A binder for the bacterial transcriptional repressor SdpR faces a chemically mixed, largely helical site, where hydrophobic side chains lie among cysteines, amides and charged groups. Covering such a surface means excluding water without leaving polar groups short of partners. All structures and effects on binding described here were computed rather than measured.

Target sequence: MKFNPVLFAKAIADETRQKIMSECCCCWLSVGEIVEKMNVSQPTVSHHLAILREAGLVNVREEGKQTFYSLNQENITVCCGELMLKFAPEEEATKTVLKVINQ

Starting minibinder, the first lead: MRYEDLTPEEKEAYDILREAAERRGYPEVLSASKSISNFIILFAIMLLIAIIYEAFKGKTPEEIAEKLSGLSEKEREIILAFMDLVLKYE

Here is the predicted structure of the unmutated complex.
């Protein structure tokens, strides 16, 4: 899939979405668990998760009637690296991120 | 690299990120961003802080070990590399 910098920018630009990504950075959380952590309504959490899922920034796993989410660490790394490569190709931070991608 | 040198898609992405930085009050990013490259690097670093570093901030060594134990080897490598990058960017 071709990197879409506008889709990525829109997905990460929101503070609530950044917090959701941080909460599920290293673990699988249900929508209810995310609501408990976020102090926002369930419809709001579900809205943000749909945006993150559309951008490919969360992994989704359905188990029974529940849906679980975790941060797609590899894809956020790739998208960050693509953004940095487009705008700052010669910077050392860009080179560091590209090494993490295992190129 | 100048704004006028960007493609329309690149301009749109840049404008979105710039607006987000202004809304969030990221003064270091805004004040240091005399170039597109500097802005993007600083924004990426602040994004990594907000997402990854914050997931571990204030945790005990036992809590950190628990978080890392649920990750694959590749995932742990990514997290540690990003934490190292954040700490080096001064």
């Amino acid at each position: 899939m071709k990197f879409n910098p506008v889709l990525f920018a829109k997905a990460i630009a929101d503070e609530t979405r950044q917090k959701i990504m941080s909460e599920c950075c290293c673990c699988w959380l249900s929508v209810g668990e995310i609501v408990e952590k976020m102090n926002v309504s369930q419809p709001t959490v579900s809205h943000h998760l749909a945006i993150l899922r559309e951008a490919g920034l969360v992994n989704v796993r359905e188990e029974g009637k529940q849906t679980f989410y975790s941060l797609n660490q590899e894809n956020i790394t790739v998208c960050c690296g693509e953004l940095m490569l487009k705008f700052a190709p010669e910077e050392e931070a860009t080179k560091t991120v590209l090494k993490v991608i295992n190129q | 690299m100048r704004y006028e040198d960007l493609t329309p898609e690149e301009k749109e992405a840049y404008d979105i990120l710039r607006e987000a930085a202004e809304r969030r009050g990221y003064p270091e990013v805004l004040s240091a961003s005399k170039s597109i490259s500097n802005f993007i690097i600083l924004f990426a670093i602040m994004l990594l802080i907000a997402i990854i570093y914050e997931a571990f901030k204030g945790k005990t060594p036992e809590e950190i070990a628990e978080k890392l134990s649920g990750l694959s080897e590749k995932e742990r490598e990514i997290i540690l590399a990003f934490m190292d990058l954040v700490l080096k960017y001064e």

The 90-residue binder met SdpR mainly through helices 1, 3 and 5. All mutations were in the binder, and each round was compared with the current lead.

## Round 1: R24Y/I41L

R24Y/I41L was predicted to leave binding essentially unchanged and was not retained. In helix 1, tyrosine traded a hydrogen bond to target Q18 for packing against target A13 and D14. In helix 3, leucine kept target A88 and E91 but lost M84 and A93. Gains and losses may have balanced.

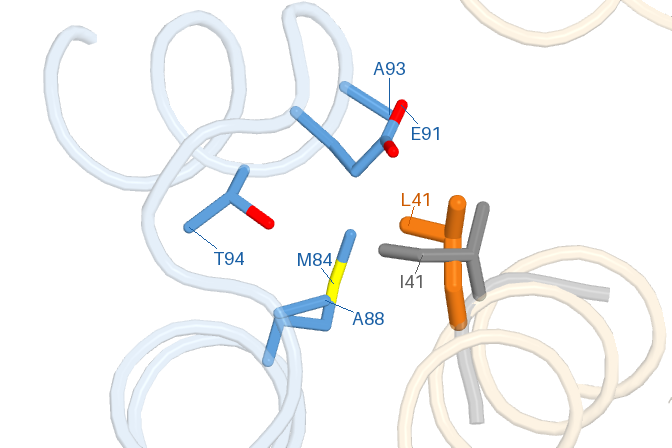
I41L beside target M84, A88, E91 and A93, with the old side chain gray, the new orange and target residues blue. These views use one predicted model apiece and draw its polar contacts as dashes; the discussion ignores those that don't recur across predictions.

## Round 2: E9D/A13F/Y26H

E9D/A13F/Y26H was expected to reduce affinity sharply, and no reliable complex emerged. Binder E9 and A13 had rested against target P5, while loop residue Y26 grazed target Q18. Phenylalanine may have overfilled the alanine's space, although its effect was not isolated.

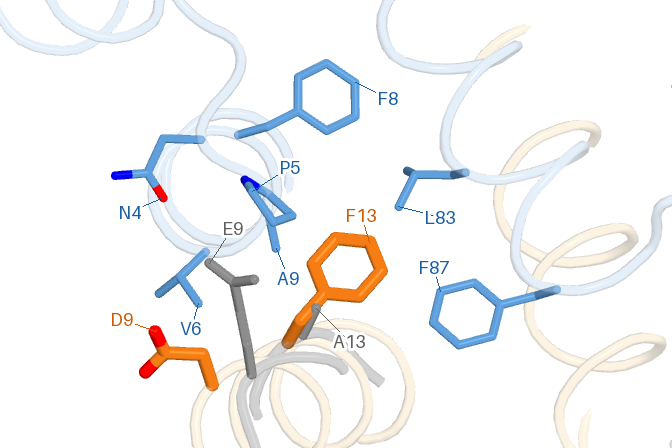
A13F and E9D near target P5, V6 and A9.

## Round 3: A20G/Y26K/I40T

With A20G/Y26K/I40T, predicted binding was severely impaired and the binder's placement became uncertain. Binder A20 had touched target A13, and I40 had covered target M84 and F87. A smaller, polar threonine plausibly suited that hydrophobic patch poorly.

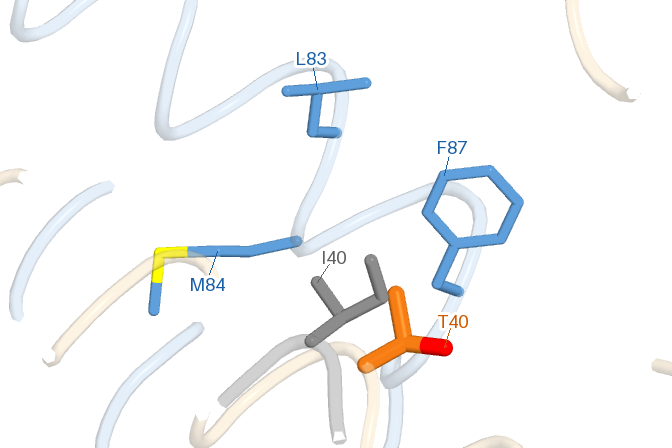
I40T with target L83, M84 and F87.

## Round 4: E9I/I16V

The helix 1 pair E9I/I16V was predicted to impair binding. Position 9 still touched target P5, position 16 still met target A9 and K10, and binder E12 gained a salt bridge to target K10. These contacts did not explain the decline.

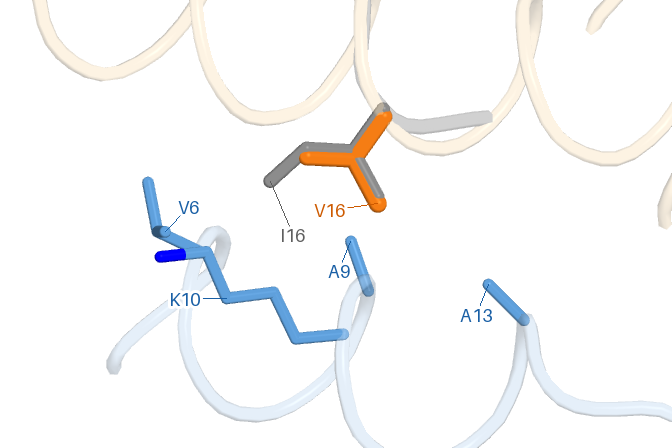
I16V beside target A9 and K10.

## Round 5: E12R/K74E/E75K

A large reduction in affinity was expected from E12R/K74E/E75K, which yielded no dependable binding geometry. Originally, binder E12 and E75 had touched target V6 and Q73, respectively, and K74 had hydrogen-bonded to the target V100 backbone. Glutamate cannot donate that bond, one possible cost of these charge reversals.

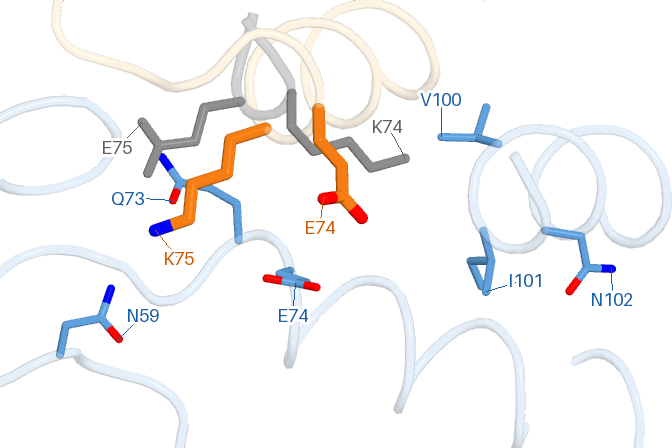
K74E and E75K near target Q73, E74 and V100.

## Round 6: S37R/K74L

S37R/K74L was predicted to impair binding greatly, leaving the complex poorly defined. Binder S37 and K74 had hydrogen-bonded to the target backbone at F87 and V100, respectively. Arginine may have been too bulky for the serine's place, and leucine offered no side-chain donor.

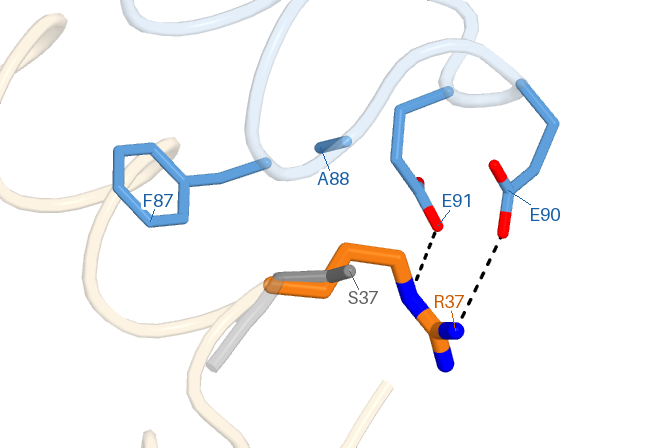
S37R beside target F87, A88 and E91.

## Round 7: L17E/R23K

For L17E/R23K, expected affinity fell steeply, and the binder could not be placed reliably. L17 had nestled against target A9, I12 and L83, while R23 hydrogen-bonded to the target A13 backbone. Putting a carboxylate among nonpolar groups seemed the likelier penalty.

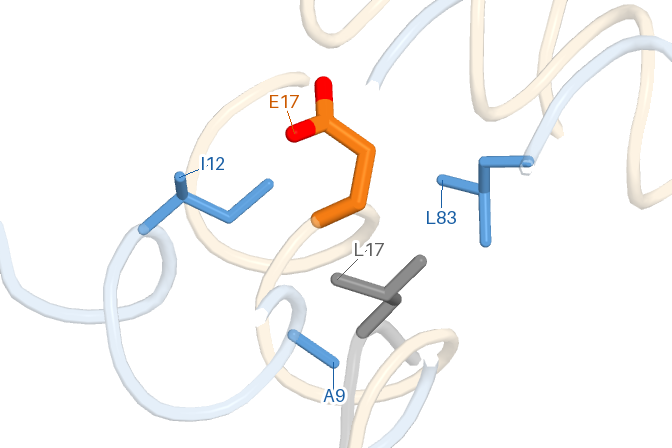
L17E superimposed on the current lead's pose, with target A9, I12 and L83.

## Round 8: A20G/S37A/A44I

A20G/S37A/A44I was expected to enhance affinity substantially and became the current lead. In helix 3, I44 reached target C80 as well as M84, and neighbouring binder F43 gained target I12 and A13. G20 only brushed target A13, while A37 and R24 lost their hydrogen bonds to target F87 and Q18. Fuller hydrophobic packing probably outweighed these losses, though no single mutation could be credited.

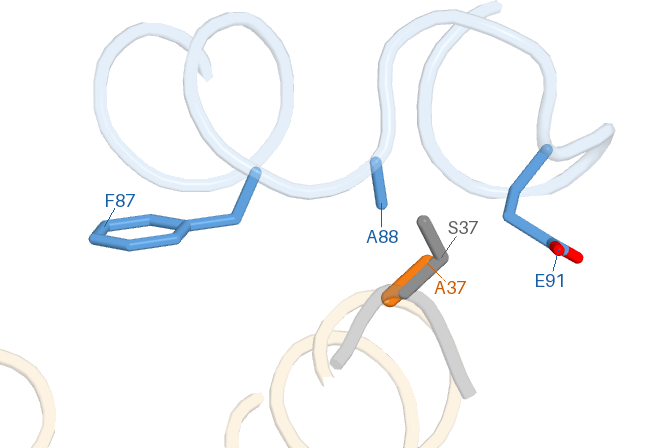
S37A with target F87, A88 and E91.

## Round 9: R24A/I78L

Predicted affinity hardly moved with R24A/I78L, so the lead stood. Alanine gave up a salt bridge to target E15 and touched target A13 instead. In helix 5, L78 added target T77 and V100 to Q73 and E74, perhaps compensating.

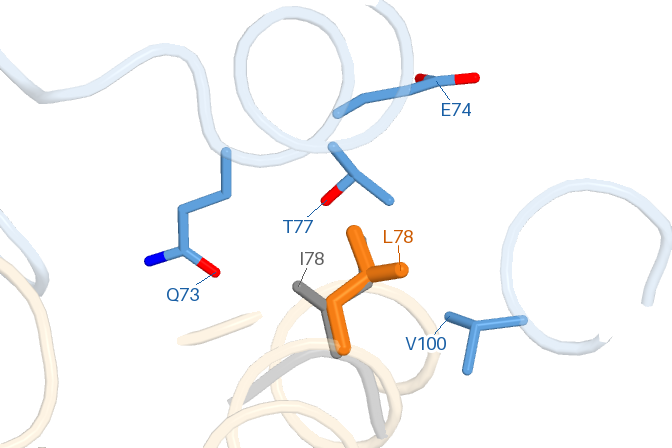
I78L among target Q73, E74, T77 and V100.

## Round 10: L47F/K74R

L47F/K74R was predicted to improve binding and was carried forward. F47 kept the leucine's contacts with target I12 and Q18 and extended to M21, I76 and C80. Where K74 had merely lain against target E74 and Q103, R74 formed a salt bridge with E74 and a hydrogen bond to the target V100 backbone. The broader ring, the guanidinium's ability to engage several acceptors, or both could have contributed.

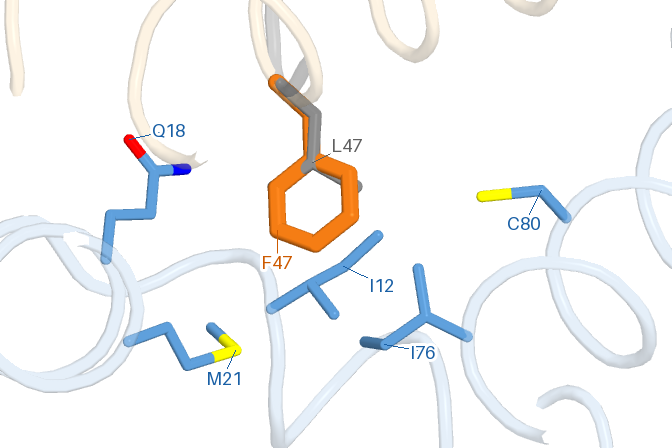
L47F among target I12, Q18, M21, I76 and C80.

## Round 11: I49A/F82K

I49A/F82K was expected to reduce affinity. Position 49 had no consistent target contact before or after. K82 preserved the phenylalanine's packing against target T77 and added hydrogen bonds to target Q73 and T77. These may not have repaid the desolvation of a charge, or alanine may have loosened the binder's own fold.

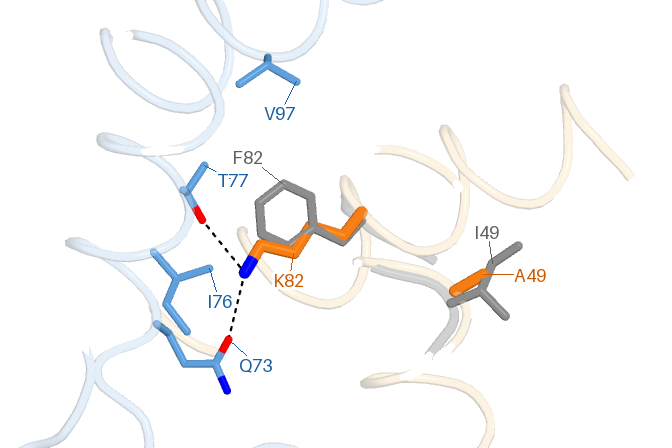
F82K and I49A, with target Q73 and T77.

## Round 12: E54N/L68I

E54N/L68I made little difference to predicted binding and was set aside. Asparagine lost a marginal contact with target S22, and position 68, in helix 4, had no persistent target partner in either form. Both positions appeared peripheral.

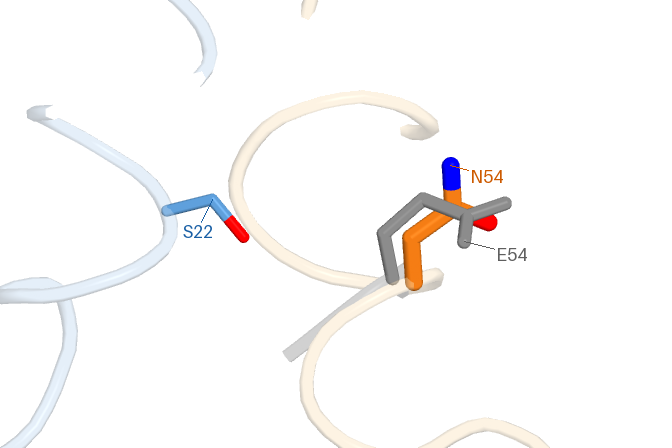
E54N near target S22.

## Round 13: I41M/A55P

Similar affinity was expected after I41M/A55P, and the lead was kept. Methionine retained target E91 and A93 but lost M84 and A88, while proline added target S22 to the existing C25 contact. Packing along helix 3 seemed merely redistributed.

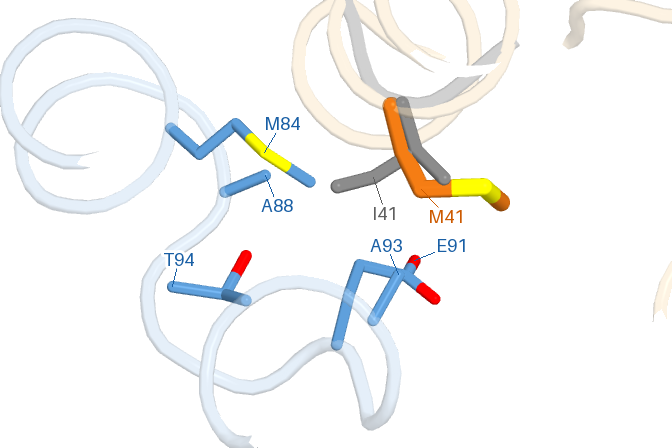
I41M with target M84, A88, E91 and A93.

## Round 14: E9F/G20V/L85T

E9F/G20V/L85T was predicted to impair binding severely. F9 spread from target P5 onto N4 and V6, and V20 met target A13, but T85 lost target A93 and scarcely reached T96. Binder L17, F43 and I44 also lost target I12, A13 and L83, respectively, suggesting that added bulk on helix 1 disturbed the central packing.

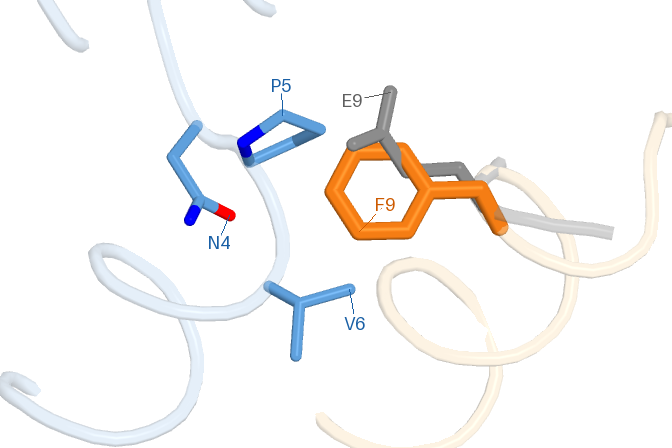
E9F beside target N4, P5 and V6.

## Round 15: I40Q/L71R/R74W

I40Q/L71R/R74W was expected to reduce affinity drastically and gave no trustworthy complex. Polar groups replaced I40, which had covered target L83 and F87, and loop residue L71, which had touched target C26. Tryptophan could not reproduce the salt bridge to target E74. Any of these changes might have been responsible.

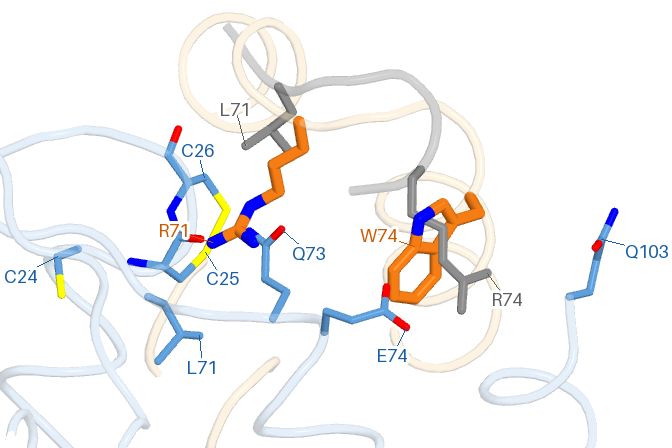
R74W and L71R superimposed on the current lead's pose, near target C26, Q73 and E74.

## Round 16: I41W/I78S

Predictions for I41W/I78S showed strongly impaired binding. Tryptophan only grazed target M84, abandoning A88, E91 and A93, and serine lost target Q73 and E74. Binder R74 also released the target V100 backbone. Given the tolerated alternatives, tryptophan was plausibly too large and serine too small and polar.

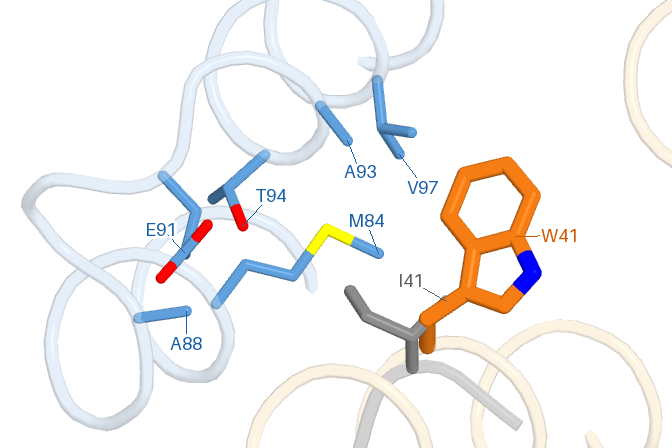
I41W with target M84, A88, E91 and A93.

## Round 17: I40F/R74K

I40F/R74K was expected to reduce affinity. F40 still covered target L83 and F87, but binder F43 and I44 lost target A13 and L83, respectively. K74 hydrogen-bonded to the target backbone at V100 and Q103 without keeping the salt bridge. That loss, or crowding by the ring, may have accounted for the decline.

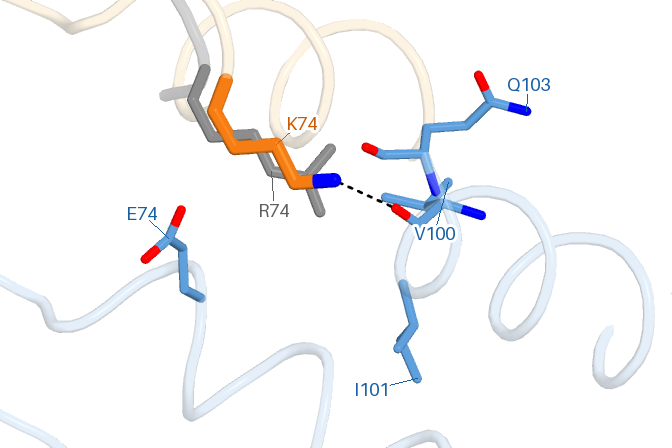
R74K near target E74, V100 and Q103.

## Round 18: I44L/E75P

No appreciable change in binding was predicted for I44L/E75P, which was not adopted. Leucine preserved the contacts with target C80, L83 and M84, and proline kept that with target Q73. Either aliphatic isomer apparently suited position 44.

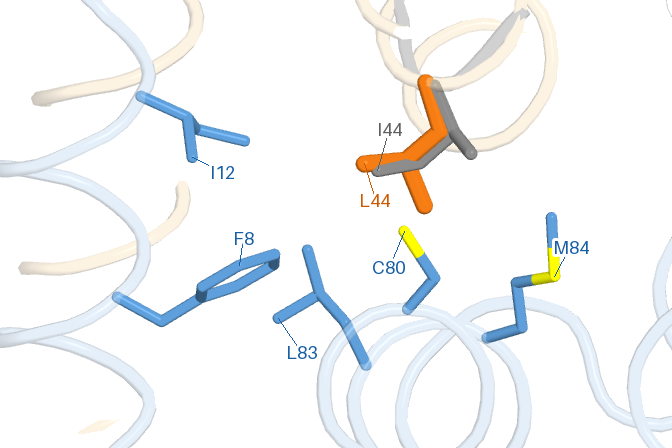
I44L against target C80, L83 and M84.

## The final design and the preferences of SdpR

The best design came from round 10 and carried A20G/S37A/A44I/L47F/K74R. It was predicted to bind far better than the starting minibinder.

Final sequence: MRYEDLTPEEKEAYDILREGAERRGYPEVLSASKSIANFIILFIIMFLIAIIYEAFKGKTPEEIAEKLSGLSEREREIILAFMDLVLKYE

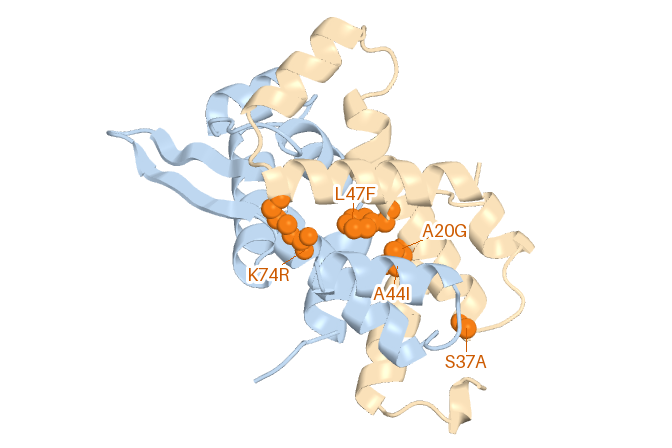
The final complex, with the target pale blue, the binder pale orange and the mutated side chains as orange spheres.

The predictions favored a hydrophobic face on binder helix 3: isoleucine at 40 against target L83 and F87, isoleucine, leucine or methionine at 41, isoleucine or leucine at 44 against target C80 and M84, and phenylalanine at 47 reaching target I12, M21 and I76. Around it, they favored small residues at binder positions 13, 20 and 37, nonpolar ones at 17, 78, 82 and 85, and arginine at 74 to engage target E74 and the V100 backbone.

Because mutations came in groups, these preferences remained inferences. The apparent things to avoid were polar or charged groups at the hydrophobic positions, excess bulk at 13, 20, 37 or 41, and loss of positive charge at 74.